Designing a minibinder for an Ogataea GSKIP domain-containing protein

A tryptophan stands out from a helix of the target, a GSKIP domain-containing protein from Ogataea, at the head of a strip of leucine, valine and isoleucine side chains. The binder is a 71-residue minibinder with three helices. All structures and binding effects described here are computed, and none is measured in a laboratory.

Target sequence: MDQYYELQQVTREYDEGSFFSKIEVDKNELQIDLTTLECEHYIVKVCENGWYTNTSTQYFPTFESLANHISPRFQQQWLIRVNEKLHAI

Starting binder: SFSPSMLRSLYQMKEDTRREFREEVRRIREEGEGDVAAQIAEAEERHRERMDILDRILPSNDYSAAFKILN

Modelled complex:
């Protein structure tokens, strides 16, 4: 597993400002510095067991499952994006 | 994979889309002026396109695949 690649990929996908207040990859620490829309701060990492934070005692199989756990507004923003796509038709 | 709550919300969105389509067709029939048949056909085409998006997202059960569909 290339940890930096995984962190970089999700950061690029979500770095447009609607899902998180801040999402930045730190190459030296091999982590994401994350601020949720709820204004909560997390250090996010990934290993072969999954995704985890500095406050979590569990691993999540995907970044999005972790995001849903720590930020109820993450799912809301995803559903808003789906609805926006439907109405652009 | 999608969480159970995400799946429930997407299925609810499908039902809402169907309801909105039925209401739009009803408005066109009751209040429409001009070529009502053409207006209904256009509404049907938009409805098919909306349902196609949802019917591609739901079985993917994968945020990465869904991201490509949305963008």
């Amino acid at each position: 597993m290339d940890q930096y690649y995984e962190l970089q990929q999700v950061t690029r996908e979500y770095d447009e400002g609607s899902f998180f207040s801040k999402i930045e990859v730190d190459k030296n620490e091999l982590q994401i510095d994350l601020t949720t829309l709820e204004c909560e701060h997390y250090i996010v990492k990934v290993c072969e067991n999954g995704w985890y934070t500095n406050t979590s005692t569990q691993y999540f199989p995907t970044f999005e499952s972790l995001a849903n756990h720590i930020s109820p507004r993450f799912q809301q923003q995803w559903l808003i994006r789906v609805n926006e796509k439907l109405h652009a038709i | 994979s999608f969480s159970p709550s995400m799946l429930r919300s997407l299925y609810q969105m499908k039902e809402d889309t169907r309801r909105e389509f039925r209401e739009e067709v009803r408005r066109i029939r009751e209040e429409g002026e001009g070529d009502v048949a053409a207006q209904i056909a256009e509404a049907e085409e938009r409805h098919r396109e909306r349902m196609d998006i949802l019917d591609r997202i739901l079985p993917s059960n994968d945020y990465s695949a869904a991201f490509k569909i949305l963008n």

In the starting model, the binder's first helix lies against target Gln75, Trp78, Leu79, Val82 and Leu86. Its second follows the strip from Val82 to Ile89, and its third gathers around Trp78. Each mutant is made from the baseline, meaning the best design so far, and compared with it.

1. Would R19E/Y63P strengthen the binder's grip on the target? Prediction: No, it greatly weakens the grip. Binder Tyr63, in helix 3, rests against target Glu64 and Trp78 and hydrogen-bonds to Asn68, whereas proline only grazes Asn68 and Trp78. Binder position 19 has no lasting contact either way. Losing the ring probably outweighs a new hydrogen bond from binder Glu20 to target His87.

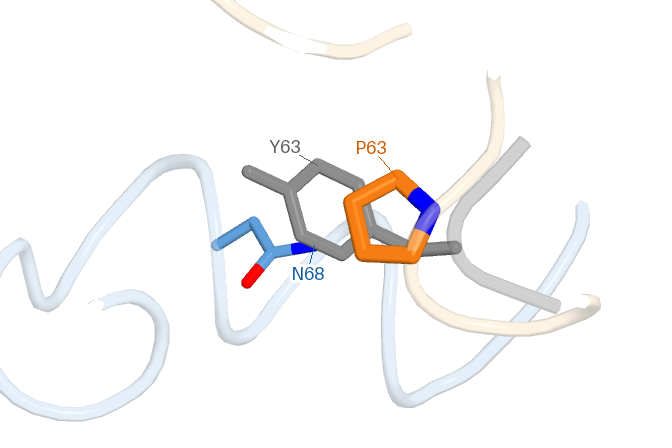
Y63P near target Asn68, with the old binder overlaid on the new pose, the old side chain gray, the new one orange and the target's residues blue. In every panel, a dashed line is a polar contact in that particular model; the text goes by what most predictions agree on, which may be fewer bonds.

2. Would you expect M6F/S9G/M13L/D62N to help the binder engage the target? Prediction: Yes, it should help, and this mutant becomes the baseline. In binder helix 1, Phe6 keeps methionine's contacts with target Gln75, Trp78 and Leu79, while Gly9 nearly lets go of Leu79. Binder Leu13 stays on target Val82 and trades Leu79 and Leu86 for Asn83. Loop position 62 remains off the interface. A rigid ring may fit well beside Trp78, but no single mutation can be credited.

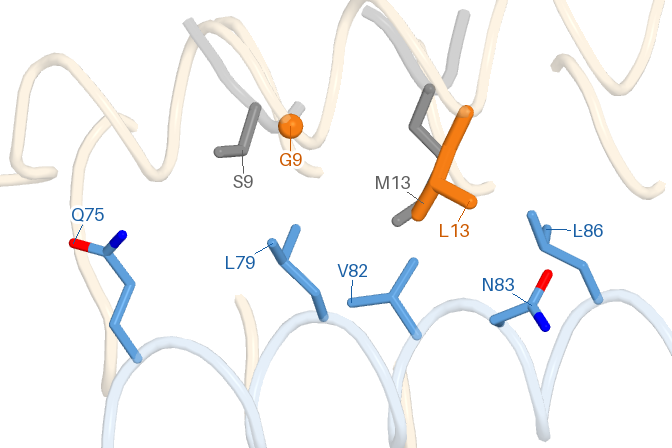
M13L and S9G, with target Gln75, Leu79, Val82, Asn83 and Leu86.

3. Does F6H/I53L/Y63W/L70F hurt binding? Prediction: Yes, binding suffers badly. The binder's more polar His6 leaves target Trp78 and Leu79 to sit by Asn68 and Gln75. Binder Leu53 misses target Ile89, and binder Trp63 lacks tyrosine's hydrogen bond to Asn68. Although binder Phe70 adds target Arg81, thinner coverage of the hydrophobic strip may explain the loss.

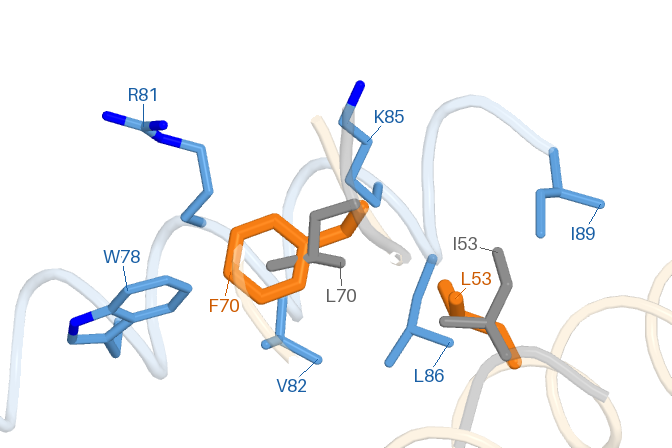
L70F and I53L, with target Trp78, Arg81, Val82, Lys85, Leu86 and Ile89.

4. Would F6W/R46E/R50N/L54M tighten the grip? Prediction: No, the grip is far weaker. In the baseline, binder Phe6 sits by target Trp78, while binder Arg46, Arg50 and Leu54 together cover target Leu86 and Ile89. The mutant has no reliable bound structure, so crowding by tryptophan and the shorter reach of asparagine are only possible causes.

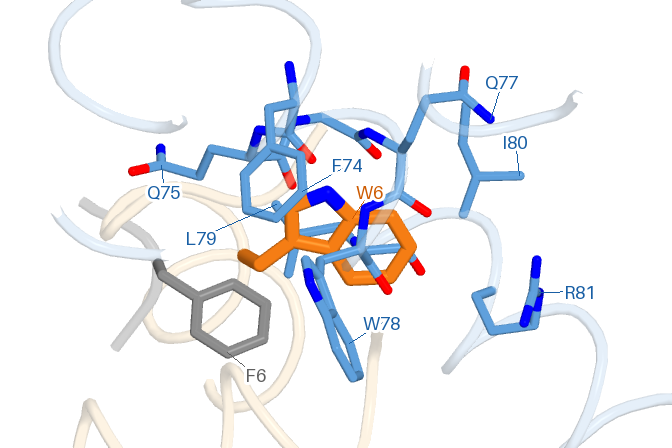
F6W overlaid on the earlier pose, with target residues Phe74 through Arg81.

5. Should T17E/R46F help the binder engage? Prediction: No, it should hinder engagement. Binder Thr17 brushes target Leu86, and glutamate gives up even that. Binder Phe46 meets target Ile89, as arginine does. Elsewhere, binder Leu10 and Arg50 stop packing against target Leu79 and Ile89, respectively, while binder Phe67 gains target Tyr14 and Phe19. These mixed changes offer no clear cause.

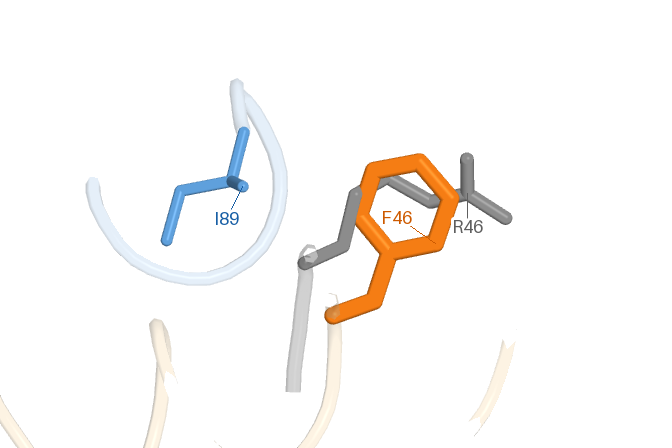
R46F beside target Ile89.

6. Before F6M/Y63F goes on an order sheet, does it hurt binding? Prediction: Yes, binding suffers. Binder Met6 touches the same target residues as phenylalanine. Binder Phe63 keeps target Glu64 and Trp78 and adds Phe74, but has no hydroxyl to bond with Asn68. Either the missing ring at position 6 or the less polar ring at 63 could be responsible.

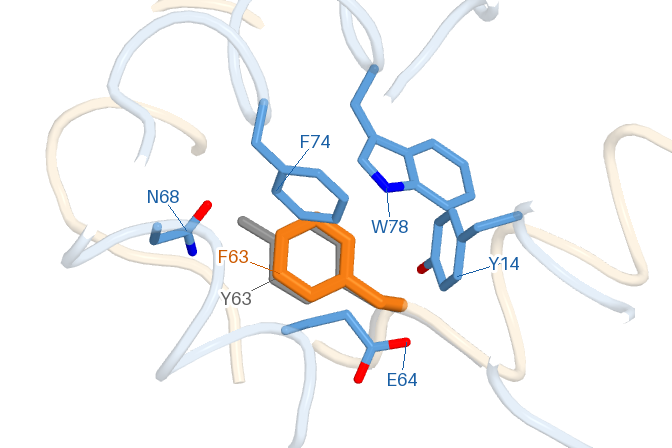
Y63F, with target Tyr14, Glu64, Asn68, Phe74 and Trp78.

7. Would E49S/L70A strengthen the binder's hold? Prediction: No, it weakens the hold sharply. Binder Leu70 lies across target Trp78, Val82 and Lys85, whereas alanine scarcely reaches Lys85. Binder Ser49 keeps glutamate's contact with target Ile89, so the likelier cause is the gap left at position 70, where a methyl group cannot cover the same nonpolar surface.

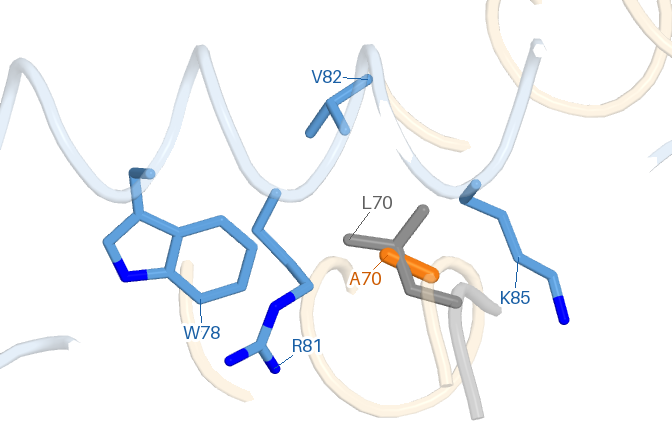
L70A, with target Trp78, Arg81, Val82 and Lys85.

8. Would you expect R46N/Y63K/A66P/L70M to aid engagement? Prediction: No, it should hinder it severely. Binder Tyr63, Ala66 and Leu70 all touch target Trp78 in the baseline, and binder Arg46 touches Ile89. No dependable placement emerges for the mutant. Proline may distort helix 3, and lysine puts a charge where an aromatic ring meets the tryptophan.

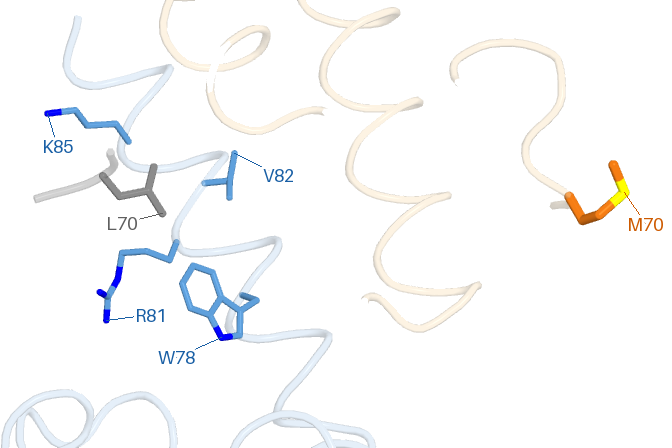
L70M overlaid on the earlier pose, with target Trp78, Arg81, Val82 and Lys85.

9. Does R50Q/N71Q harm binding? Prediction: No, it actually helps, and this mutant becomes the baseline. Binder Gln50 still lies against target Leu86 and hydrogen-bonds to its backbone, but gives up Ile89. At the binder's tip, Asn71 only skims target Arg81, whereas Gln71 makes a backbone hydrogen bond to target Lys85. Binder Glu20 also bonds to target His87, and binder Phe67 gains target Tyr14 and Phe19, though binder Tyr63 loses its bond to Asn68. The benefit may come from several of these shifts.

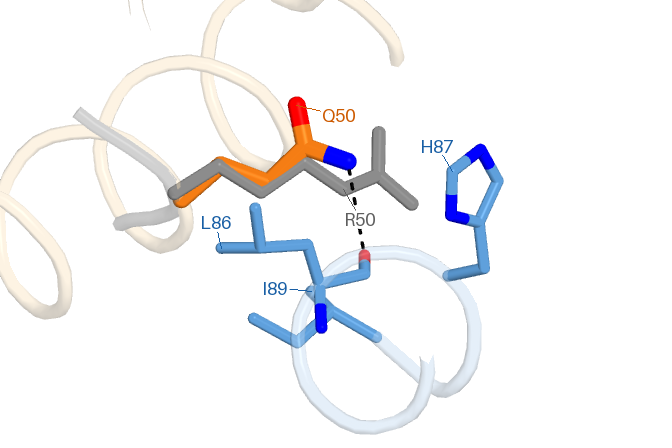
R50Q, with target Leu86, His87 and Ile89.

10. Would F6L/R46N/I53L/Y63W give a firmer grip? Prediction: No, it gives a much looser one. Binder Leu6 loses target Trp78, binder Leu53 loses target Ile89, and binder Asn46 hardly reaches Ile89. Binder Trp63 spreads onto target Asn68 and Phe74, but the hydrogen bonds to target His87 and Glu13 disappear. The larger ring apparently cannot make up for losses at both ends of the strip.

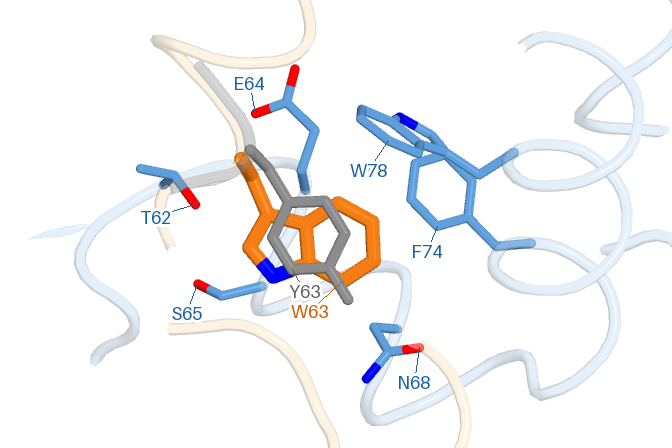
Y63W, with the old binder overlaid on the new pose, beside target Thr62, Glu64, Ser65, Asn68, Phe74 and Trp78.

11. Is F6M/G9F/Y63K/F67M likely to help the binder engage? Prediction: No, it should be a major hindrance. The binder's Phe6, Tyr63 and Phe67 surround target Trp78, and all become flexible chains, while a bulky ring replaces binder Gly9 beside target Leu79. The new contacts are uncertain, but dismantling the aromatic cluster is a plausible cause.

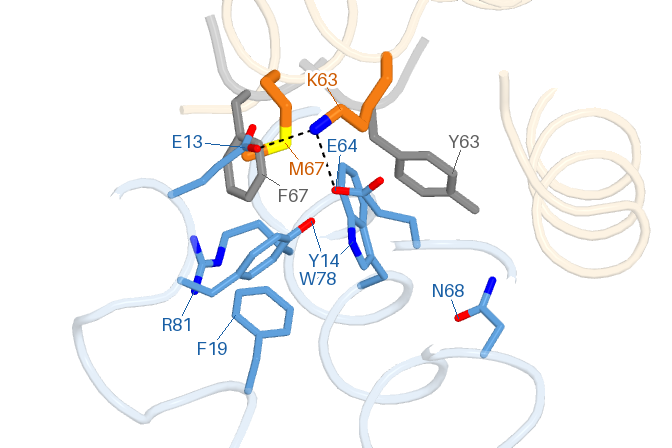
F67M and Y63K, with target Glu13, Tyr14, Phe19, Glu64, Asn68, Trp78 and Arg81.

12. Does L10M/R46A/L54T/F67Y hurt binding? Prediction: Yes, binding suffers greatly. In the baseline, binder Leu10 covers target Leu79 and Val82, and binder Arg46 and Leu54 meet target Ile89 and Leu86, respectively. The mutant cannot be placed with confidence. Shorter side chains may uncover the strip, and a hydroxyl at binder position 67 may fit poorly by target Tyr14 and Phe19.

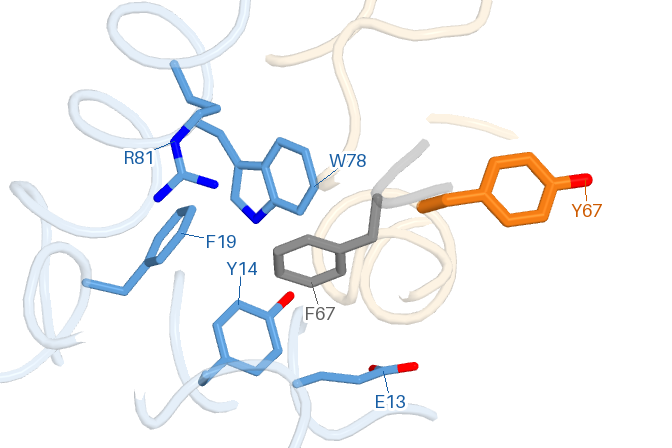
F67Y overlaid on the earlier pose, with target Glu13, Tyr14, Phe19, Trp78 and Arg81.

13. Would L13F/F67L strengthen the grip? Prediction: No, it weakens it drastically. Binder Phe67 nestles among target Glu13, Tyr14, Phe19 and Trp78, but leucine holds none of them. Binder residue 13 moves from target Val82 and Asn83 to Asn68, Gln75 and Trp78, while binder Phe6 swaps target Gln75 for Val82. This suggests that the whole binder shifts into a less favorable position.

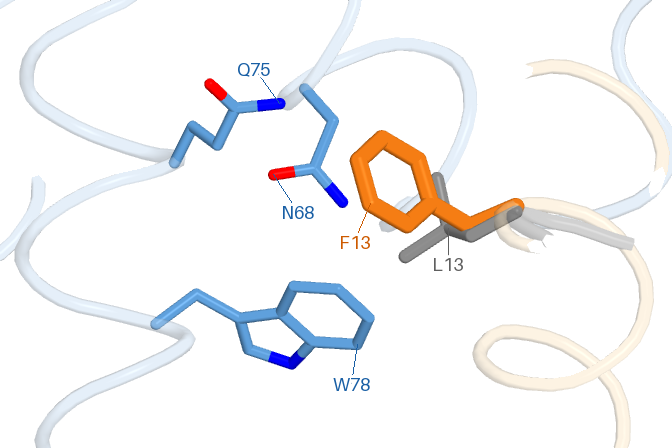
L13F, with the old binder overlaid on the new pose, beside target Asn68, Gln75 and Trp78.

14. Would you expect L7K/A66M/F67P/K68D to improve engagement? Prediction: No, engagement should be far poorer. Binder Leu7 and Lys68 have no regular target partners, but binder Ala66 and Phe67 both meet target Trp78. With no trustworthy model of the complex, the explanation is tentative: proline removes the ring and may bend helix 3, while methionine may overfill alanine's space.

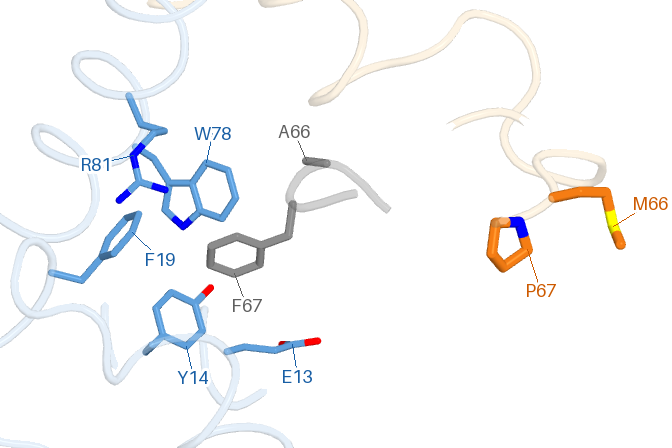
F67P and A66M overlaid on the earlier pose, with target Glu13, Tyr14, Phe19, Trp78 and Arg81.

15. Is G9Y/E20D/I53M/F67V harmful to binding? Prediction: Yes, binding suffers heavily. Binder Gly9 lies close to target Leu79, binder Glu20 bonds to target His87, and binder Ile53 spans target Lys85, Leu86 and Ile89. How their replacements sit is unresolved. Valine is probably too small to stand in for binder Phe67, though any of the mutations could contribute.

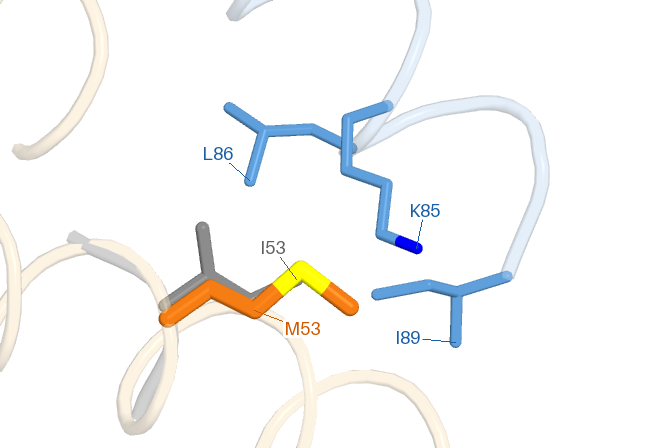
I53M overlaid on the earlier pose, with target Lys85, Leu86 and Ile89.

16. Would L54A/L70Y tighten the binder's hold? Prediction: No, the hold is much weaker. Binder Leu54 covers target Leu86, and binder Leu70 fits among target Trp78, Val82 and Lys85. The mutant finds no convincing bound arrangement. Alanine may leave a cavity, while tyrosine may be too large for leucine's place.

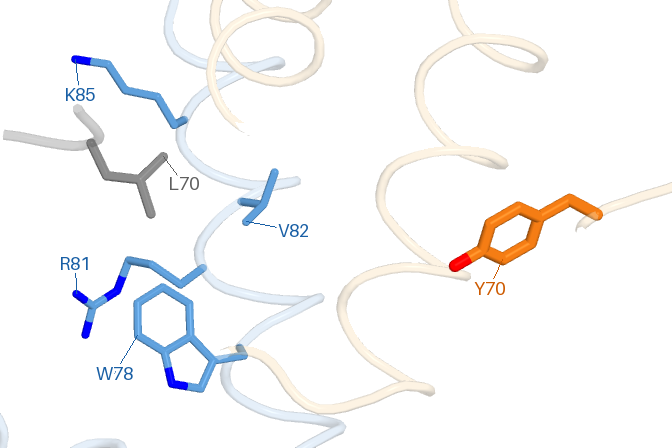
L70Y overlaid on the earlier pose, with target Trp78, Arg81, Val82 and Lys85.

17. Should Q50R/P59A help the binder engage? Prediction: No, engagement seems about the same, and the baseline stays. Binder Arg50 keeps the hydrogen bond to the backbone of target Leu86 and regains Ile89, and binder Tyr63 again bonds to target Asn68. Binder position 59 remains off the interface. Arginine and glutamine thus look interchangeable here, which hints that N71Q matters more in mutant 9.

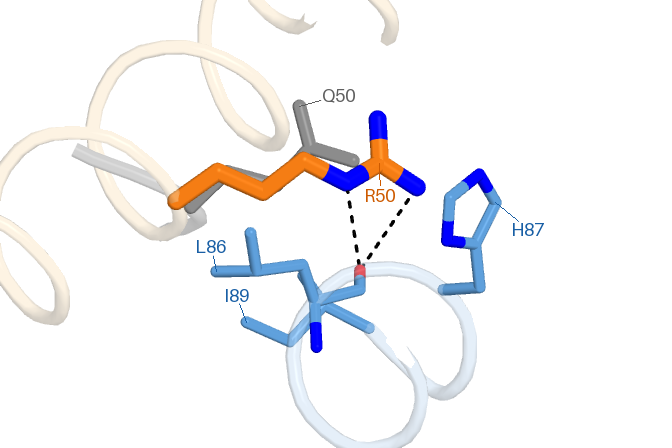
Q50R, with target Leu86, His87 and Ile89.

18. Does E49R/Q50F/Y63F/A66W hurt binding? Prediction: Yes, by a wide margin. Binder Glu49 and Gln50 meet target Ile89 and Leu86 in the baseline, while binder Tyr63 and Ala66 flank target Trp78. The mutant's placement is too uncertain to show contacts. A phenylalanine side chain cannot make glutamine's hydrogen bond, and tryptophan at binder position 66 may collide with the target's own.

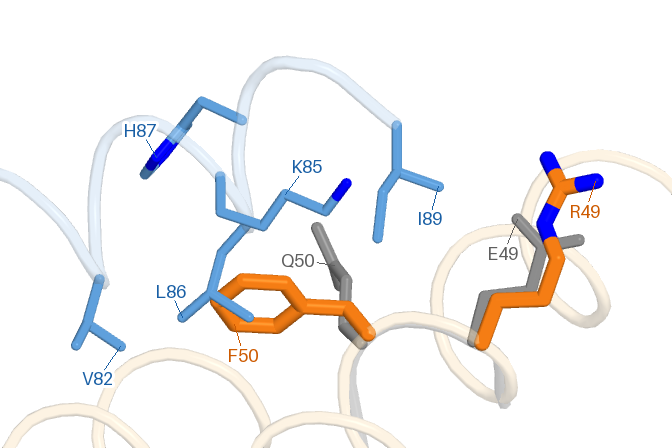
Q50F and E49R overlaid on the earlier pose, with target Val82, Lys85, Leu86, His87 and Ile89.

The best design overall is mutant 9, which carries M6F/S9G/M13L/R50Q/D62N/N71Q. It is predicted to be far better than the starting binder, and its interface is modelled with confidence.

Final binder: SFSPSFLRGLYQLKEDTRREFREEVRRIREEGEGDVAAQIAEAEERHREQMDILDRILPSNNYSAAFKILQ

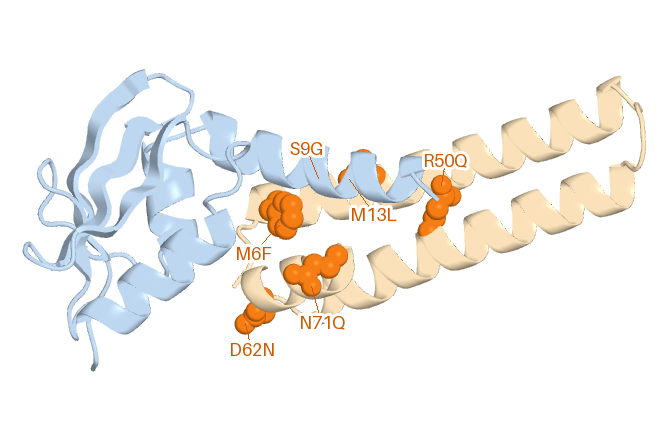
The whole final complex, with the target pale blue, the binder pale orange and the side chains that differ from the start as orange spheres.

What does this target want from a binder? The predictions favor an aromatic cluster around target Trp78, made of binder Phe6, Tyr63 and Phe67 and completed by a small Ala66 and a medium-sized Leu70. Along the target's strip from Leu79 to Ile89, they favor aliphatic side chains: binder Leu10, Leu13, Ile53, Leu54 and Ile57. The long side chains of binder Arg46 and Glu49 cover the strip's end.

At the rim, the models favor hydrogen-bonding partners. Glutamine or arginine at binder position 50 reaches the backbone of target Leu86. Binder Ser3 and Ser5 meet target Gln75, and binder Glu20, Ser64 and Gln71 pair with target His87, Glu13 and Lys85, respectively.

The predictions argue against proline in helix 3, losing the rings at binder positions 6, 63 or 67, adding bulk at 66, shortening Leu54, and replacing Leu70 with alanine or an aromatic residue. Because every mutant combines mutations, these preferences are firmer as a pattern than at any one position.